Reading the interface between a minibinder and a bacterial cupin

The target is a bacterial cupin domain-containing protein: MTDPDLAPLDADAVAARLGLVAHPEGGRYRECFRSALRVRGDDGRERSASTAIYYLLAPGQRSAWHRVRADEVWHHYAGGSLRLYRLGMGPAKLGWDCPQAVVPADVWQAAEPETSAVLVGCTVAPGFEFEDFELADPATLSAAFPAEAALIARLS

The starting design is an 81-residue minibinder: SRAEMLRRRNAKDFAVMEPIMRRFARKEGIPEEVVEEAERRLLAWLERQAGAGEPVTSVDMFTAFERLLEQALREWRRRNQ

Predicted starting complex, target first:
Amino acid sequence: MTDPDLAPLDADAVAARLGLVAHPEGGRYRECFRSALRVRGDDGRERSASTAIYYLLAPGQRSAWHRVRADEVWHHYAGGSLRLYRLGMGPAKLGWDCPQAVVPADVWQAAEPETSAVLVGCTVAPGFEFEDFELADPATLSAAFPAEAALIARLS
Amino acid sequence: SRAEMLRRRNAKDFAVMEPIMRRFARKEGIPEEVVEEAERRLLAWLERQAGAGEPVTSVDMFTAFERLLEQALREWRRRNQ
Repeated sequence: MTDPDLAPLDADAVAARLGLVAHPEGGRYRECFRSALRVRGDDGRERSASTAIYYLLAPGQRSAWHRVRADEVWHHYAGGSLRLYRLGMGPAKLGWDCPQAVVPADVWQAAEPETSAVLVGCTVAPGFEFEDFELADPATLSAAFPAEAALIARLS
Repeated sequence: SRAEMLRRRNAKDFAVMEPIMRRFARKEGIPEEVVEEAERRLLAWLERQAGAGEPVTSVDMFTAFERLLEQALREWRRRNQ
């Protein structure tokens, strides 16, 4: 049975409507929330209490392998289903019937739409800074996770 | 002063952001001289923000870089027709 809210998204129209721009990991995004509350993490660094983005992946786009030094939650909003990969944890499928997934701090992650464009939200707490963000070097990551080498290469 | 504090923060953030920005531009096939020009413009923009007492997040810095890169690329293309 087809989810009635899974009609294909016009990715360019959605990006224009929401003011999305390119992300270094791939896809298009915009930060729509940054908390004015400040928190200090266990590492002694001060950050916004939380941030949220809209994140859009069209067919053929992907979220390249990366990690963040804070917990991240993916929230499915619209479009097709999304495959979220988390090294050491197994994949998750986001869609109507399972609309969110957690990537704990420092877990390597990647994602791709399964068939059609997908709009998600990503929340990060403590709030996101690029200081906490790392794009994978595929060779280094493949050496650390050799059983996943083909997947790592494909989503880099 | 507030301006000096913001300059120091921006310098730290720029050092973190520069390899990310260059990796992004390289994957987009942007000519090196265009990337260098966009970075010069970004540094000038950051100086203006700090002088105005306006804080800049690392996300804002990347968004500004994308805008400046697009502008510099359009100008470069016109020169190289």

The site on the target combines strand residues V21, A22, Y29 and F133, loop residue P24 and helical F130, with acidic E31, E129 and E131 among them. Binder helix 1 lays V16, M17 and I20 against target E131, F130 and P24, while helix 3 contributes S58, V59, F62 and E66. All structures and outcomes here are computed: a structure prediction model's interface score decides each comparison, with no assay involved.

Mutant 1. M17E is inferior by the score to the starting design, which is the running best at the outset. Like the methionine, the new glutamate in helix 1 lies against target F130, but an aromatic ring is probably a poor partner for a negative charge. Binder S58 also loses its backbone hydrogen bond to target E129.

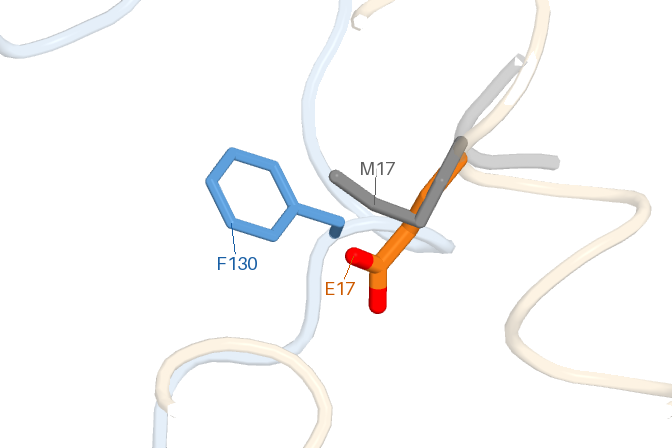
M17E beside target F130, with the old side chain in gray, the new one in orange and the target in blue. Dashes in these pictures mark polar contacts in a single prediction; the discussion ignores those that don't recur across predictions.

Mutant 2. M17L/F62I is far inferior. Binder M17 and F62 originally meet target F130 and P24, respectively, and the mutant cannot be placed reliably. Both swaps remain hydrophobic, which suggests that shape matters too, though neither can be blamed alone.

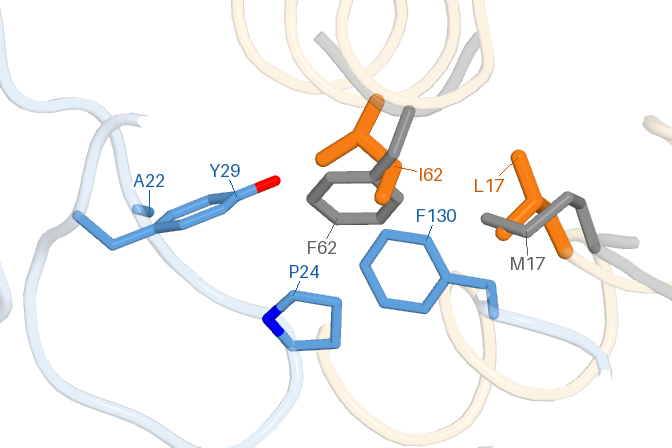
M17L/F62I with target A22, P24, Y29 and F130.

Mutant 3. F62E/E66I, both in helix 3, also proves far inferior by the score. It replaces the ring against target P24 and the glutamate that touches target V21 and hydrogen-bonds to the A22 backbone. No trustworthy complex emerges, so the cost of a charge beside nonpolar P24 is only a plausible explanation.

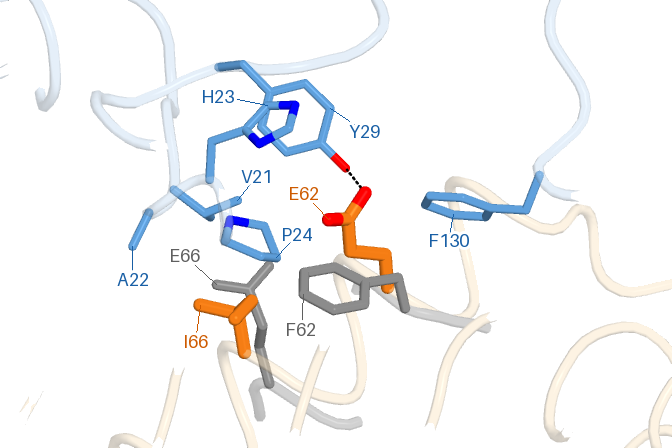
F62E/E66I with target V21, A22, P24, Y29 and F130.

Mutant 4. With I20K/E66P, the design is far inferior. The model finds no dependable arrangement, leaving only general chemistry as a guide. Lysine brings a charge where binder I20 meets target P24 and F130, and proline may distort helix 3 because it cannot donate a backbone hydrogen bond.

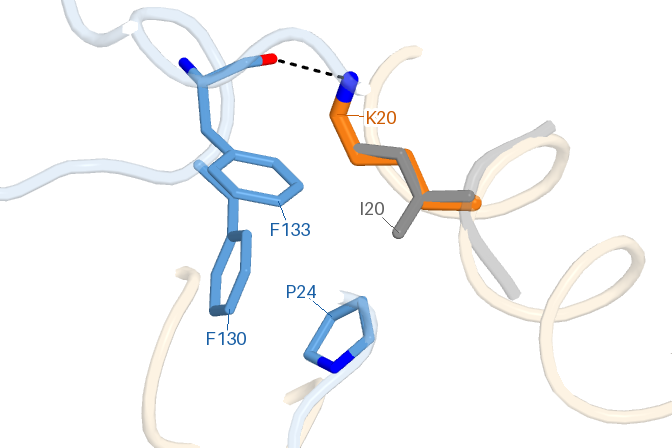
I20K near target P24, F130 and F133.

Mutant 5. V59R is inferior by the score. The valine in helix 3 nestles among target Y29, E31, F128 and F130. Arginine forms a salt bridge with E31, but gives up both phenylalanines and approaches the positive target R34. The new ion pair apparently cannot repay the poorer fit and nearby repulsion.

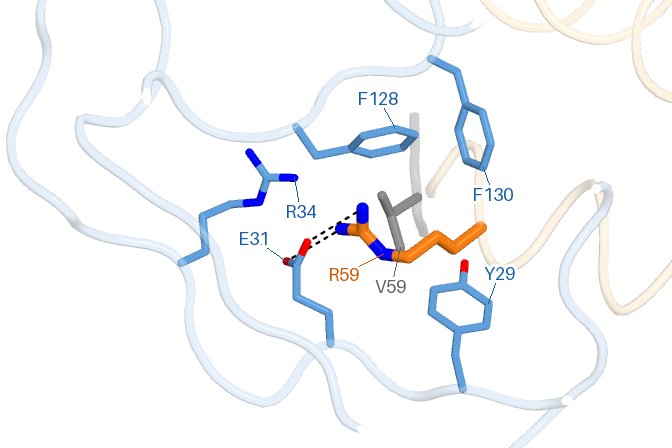
V59R among target Y29, E31, R34, F128 and F130.

Mutant 6. E66I alone is superior by the score and becomes the running best. Isoleucine loses the hydrogen bond to the target A22 backbone and only grazes V21 and A22, while binder F62 gains a contact with target H23. These contacts do not clearly explain the gain, although removing a charge beside a nonpolar patch may help. The result points to F62E as the likely liability in mutant 3.

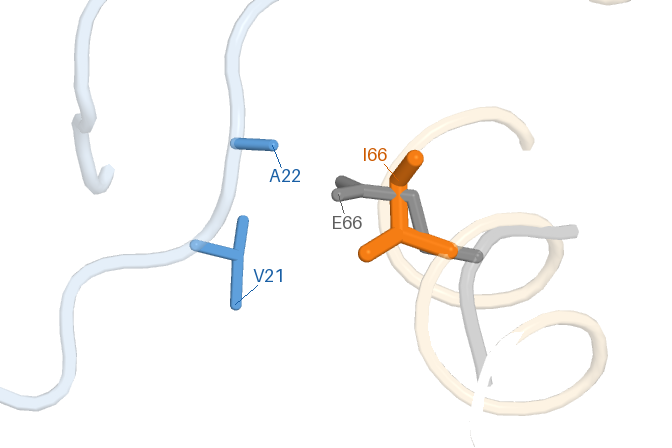
E66I beside target V21 and A22.

Mutant 7. V59A/F62S, made with I66 retained, is far inferior. Alanine keeps only the contact with target E31, losing Y29, F128 and F130. Serine hydrogen-bonds to target Y29 and still meets F130, but no longer reaches H23 or P24. Shrinking both side chains probably leaves this face of helix 3 poorly filled.

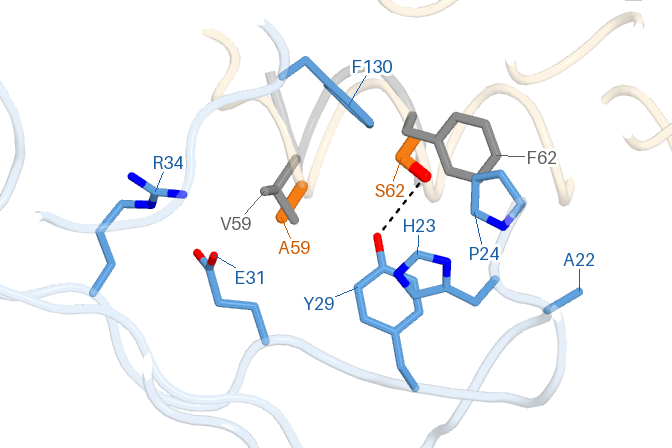
V59A/F62S with target H23, P24, Y29, E31 and F130.

Mutant 8. D13R/V16H comes out superior, and both swaps join the running best. Binder D13 has no lasting contact, whereas arginine forms salt bridges with target E129 and E131. Histidine keeps the valine's contact with E131 and adds a hydrogen bond to the target F130 backbone. Matching helix 1 to this acidic patch is a likely benefit, but the two contributions are not separated.

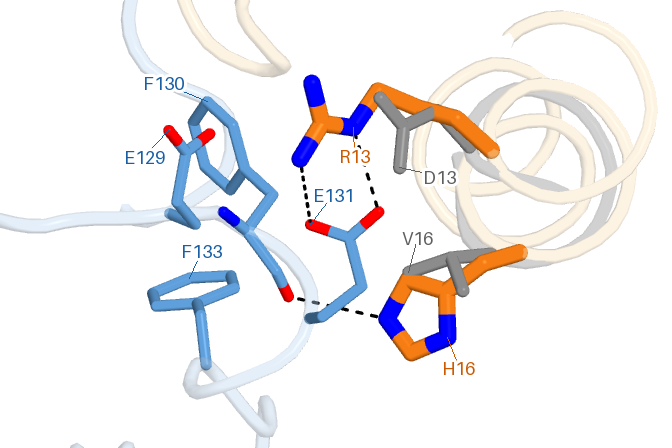
D13R/V16H with target E129, F130, E131 and F133.

Mutant 9. By the score, H16Y/S58N is far inferior. Tyrosine stays against target E131 and hydrogen-bonds to its backbone in place of F130's. Asparagine hardly reaches target E129 and F130, losing the serine's hydrogen bonds to both, and the salt bridges of binder R13 disappear too.

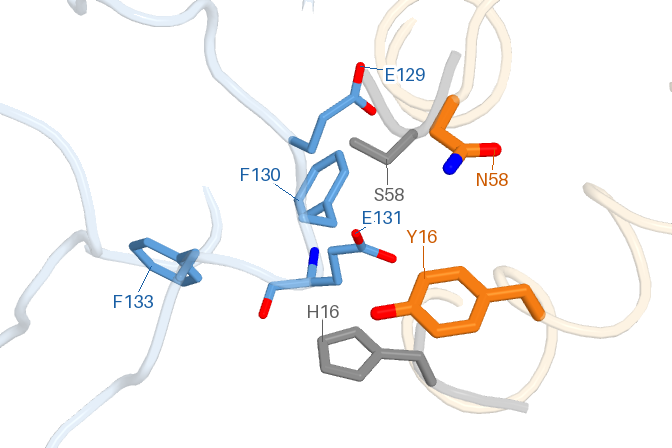
H16Y/S58N with target E129, F130, E131 and F133.

Mutant 10. H16Y by itself is about level with the running best, so H16 stays. Tyrosine rests against target F130 and E131, trading the histidine's hydrogen bond for bonds to the E131 and F133 backbones. This tolerance implicates S58N in mutant 9, perhaps because the longer asparagine cannot reproduce the serine's bonding geometry.

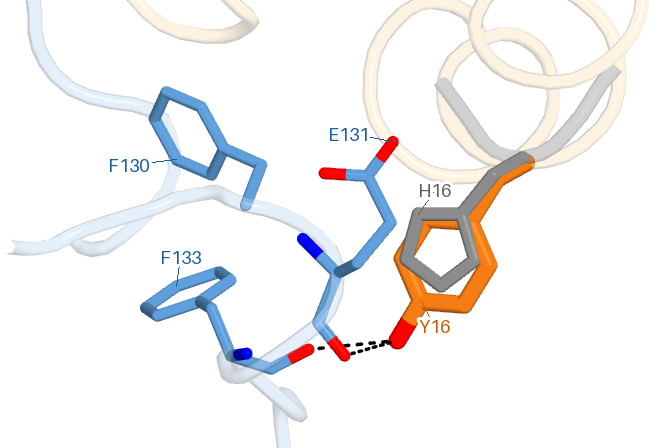
H16Y beside target F130, E131 and F133.

Mutant 11. I20L/F62W is superior by the score, and the pair is carried forward. Leucine leaves target P24, keeps F130 and reaches F133 and L135. Tryptophan retains the phenylalanine's contacts with target P24 and F130, adds Y29 and hydrogen-bonds to the A22 backbone, which its ring NH makes possible. Together they seem to cover the nonpolar surface more fully.

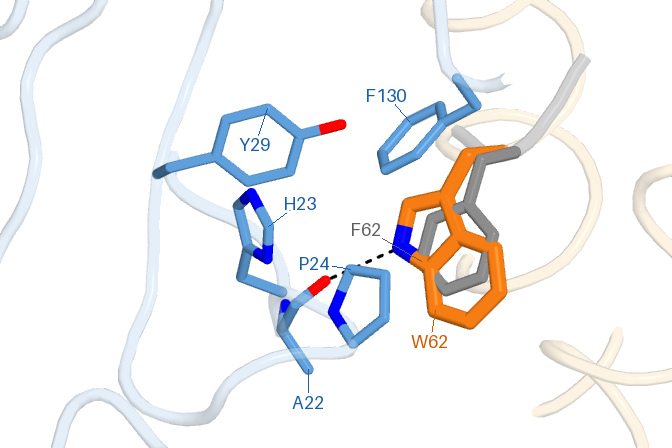
F62W among target A22, H23, P24, Y29 and F130.

Mutant 12. H16Y/L20I leaves the score essentially unchanged and is not kept. Tyrosine adds contact with target F130 and a hydrogen bond to the F133 backbone, while isoleucine withdraws from target F130, F133 and L135 to P24. The effects may each be small, or they may cancel.

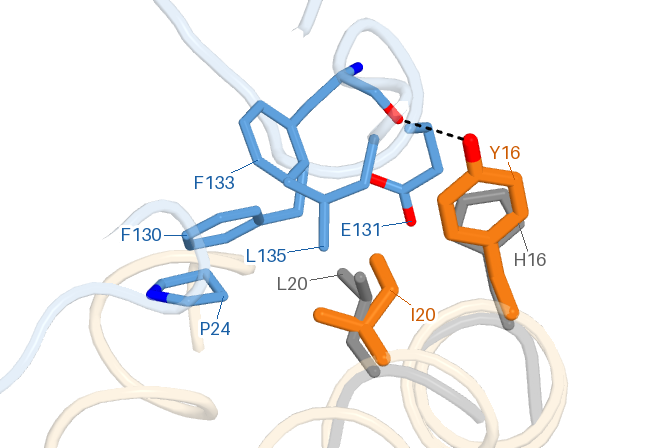
H16Y/L20I with target P24, F130, E131, F133 and L135.

Mutant 13. L20I/M21F roughly ties with the running best, which stands. Isoleucine again shifts to target P24, and binder position 21 has no persistent contact with either side chain. Since restoring I20 is tolerated in both pairings, W62 may account for more of the gain in mutant 11, though no single swap confirms this.

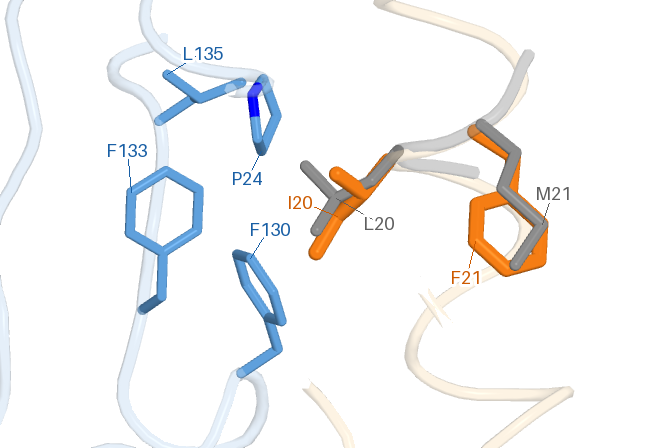
L20I/M21F with target P24, F130, F133 and L135.

Mutant 14. I66T makes no appreciable difference, and I66 remains. Isoleucine touches target V21 in the running best, whereas threonine merely brushes V21 and A22. This fits the idea that losing the glutamate matters more than adding a large hydrophobic group.

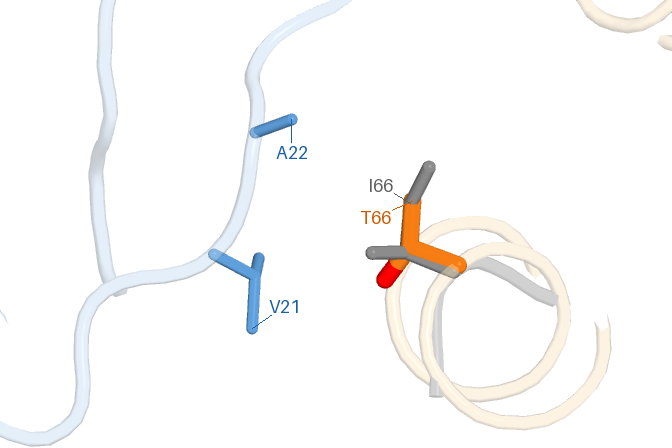
I66T beside target V21 and A22.

Mutant 15. L20F/S58Y is inferior by the score. Phenylalanine holds target F133 and L135 but loses F130. Tyrosine hydrogen-bonds to target E131, yet the serine's bonds to E129 and F130 vanish, along with the salt bridges of binder R13. The resemblance to mutant 9 suggests that a larger residue at 58 disrupts this polar network, although L20F may contribute.

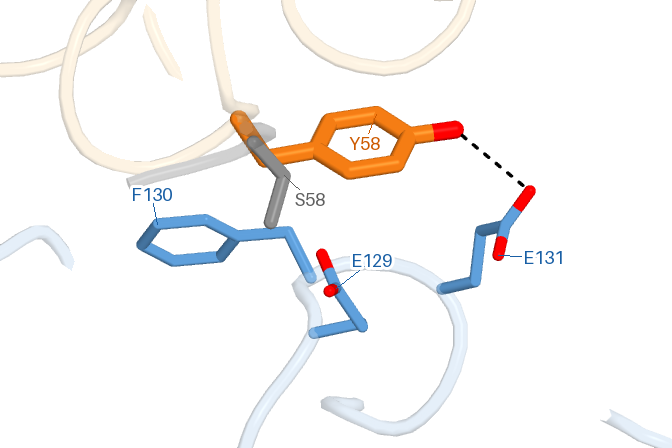
S58Y beside target E129, F130 and E131.

Mutant 16. The pair V59F/T63F, in helix 3, is inferior to the running best. Binder F59 keeps target Y29 and E31 and gains R30, but loses F128 and F130, just as arginine does in mutant 5. Binder position 63 touches target V21 before and after. Excess bulk at 59 is the likelier cause, but it is not isolated here.

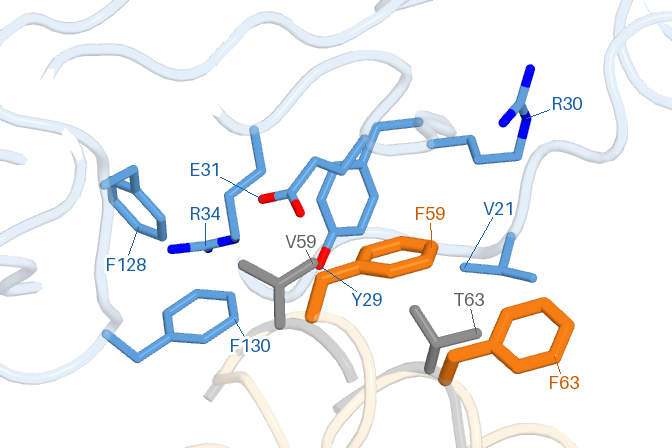
V59F/T63F with target V21, Y29, R30, E31, F128 and F130.

Mutant 17. R23L is on a par with the running best and is not adopted. The arginine in helix 1 lies along target L135 and hydrogen-bonds to the A136 backbone, while leucine makes only glancing contact with L135. Those interactions apparently count for little.

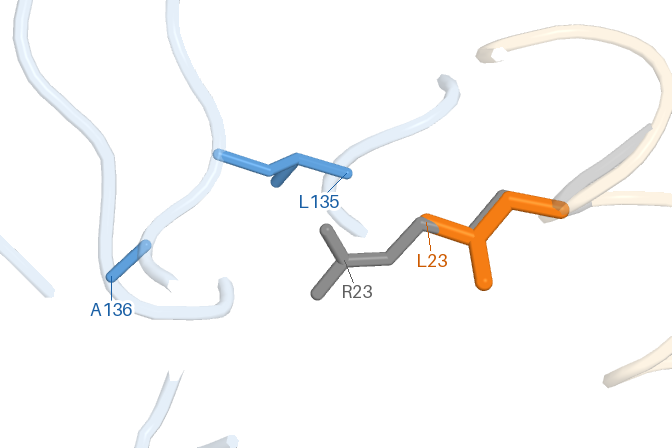
R23L beside target L135 and A136.

The overall best is mutant 11, which carries D13R/V16H/I20L/F62W/E66I. It is far superior to the start by the score, and its interface is predicted with confidence. Its sequence is: SRAEMLRRRNAKRFAHMEPLMRRFARKEGIPEEVVEEAERRLLAWLERQAGAGEPVTSVDMWTAFIRLLEQALREWRRRNQ

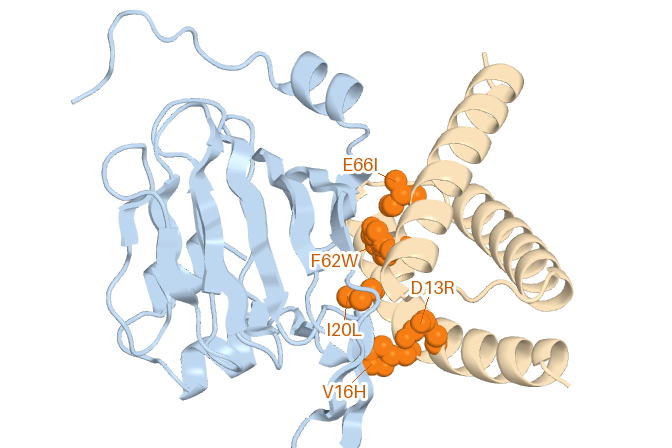
The whole final complex, with the target in pale blue, the binder in pale orange and the side chains that differ from the start as orange spheres.

The predictions favor a binder that surrounds target F130 with well-fitted nonpolar side chains: methionine at 17, leucine at 20, compact valine at 59 and a large aromatic at 62, where tryptophan can also bond to the target A22 backbone. Beside this core, they favor a small serine at 58 that hydrogen-bonds to target E129 and F130, and arginine at 13 facing target E129 and E131, together with histidine or tyrosine at 16. An uncharged isoleucine or threonine suits binder position 66, while isoleucine at 20 and leucine at 23 appear tolerated.

For stronger predicted binding, avoid charges in the nonpolar core, even one that offers a salt bridge. Mostly on the evidence of paired swaps, also avoid enlarging binder S58 or V59, replacing the aromatic at 62 with something smaller, or putting proline into helix 3.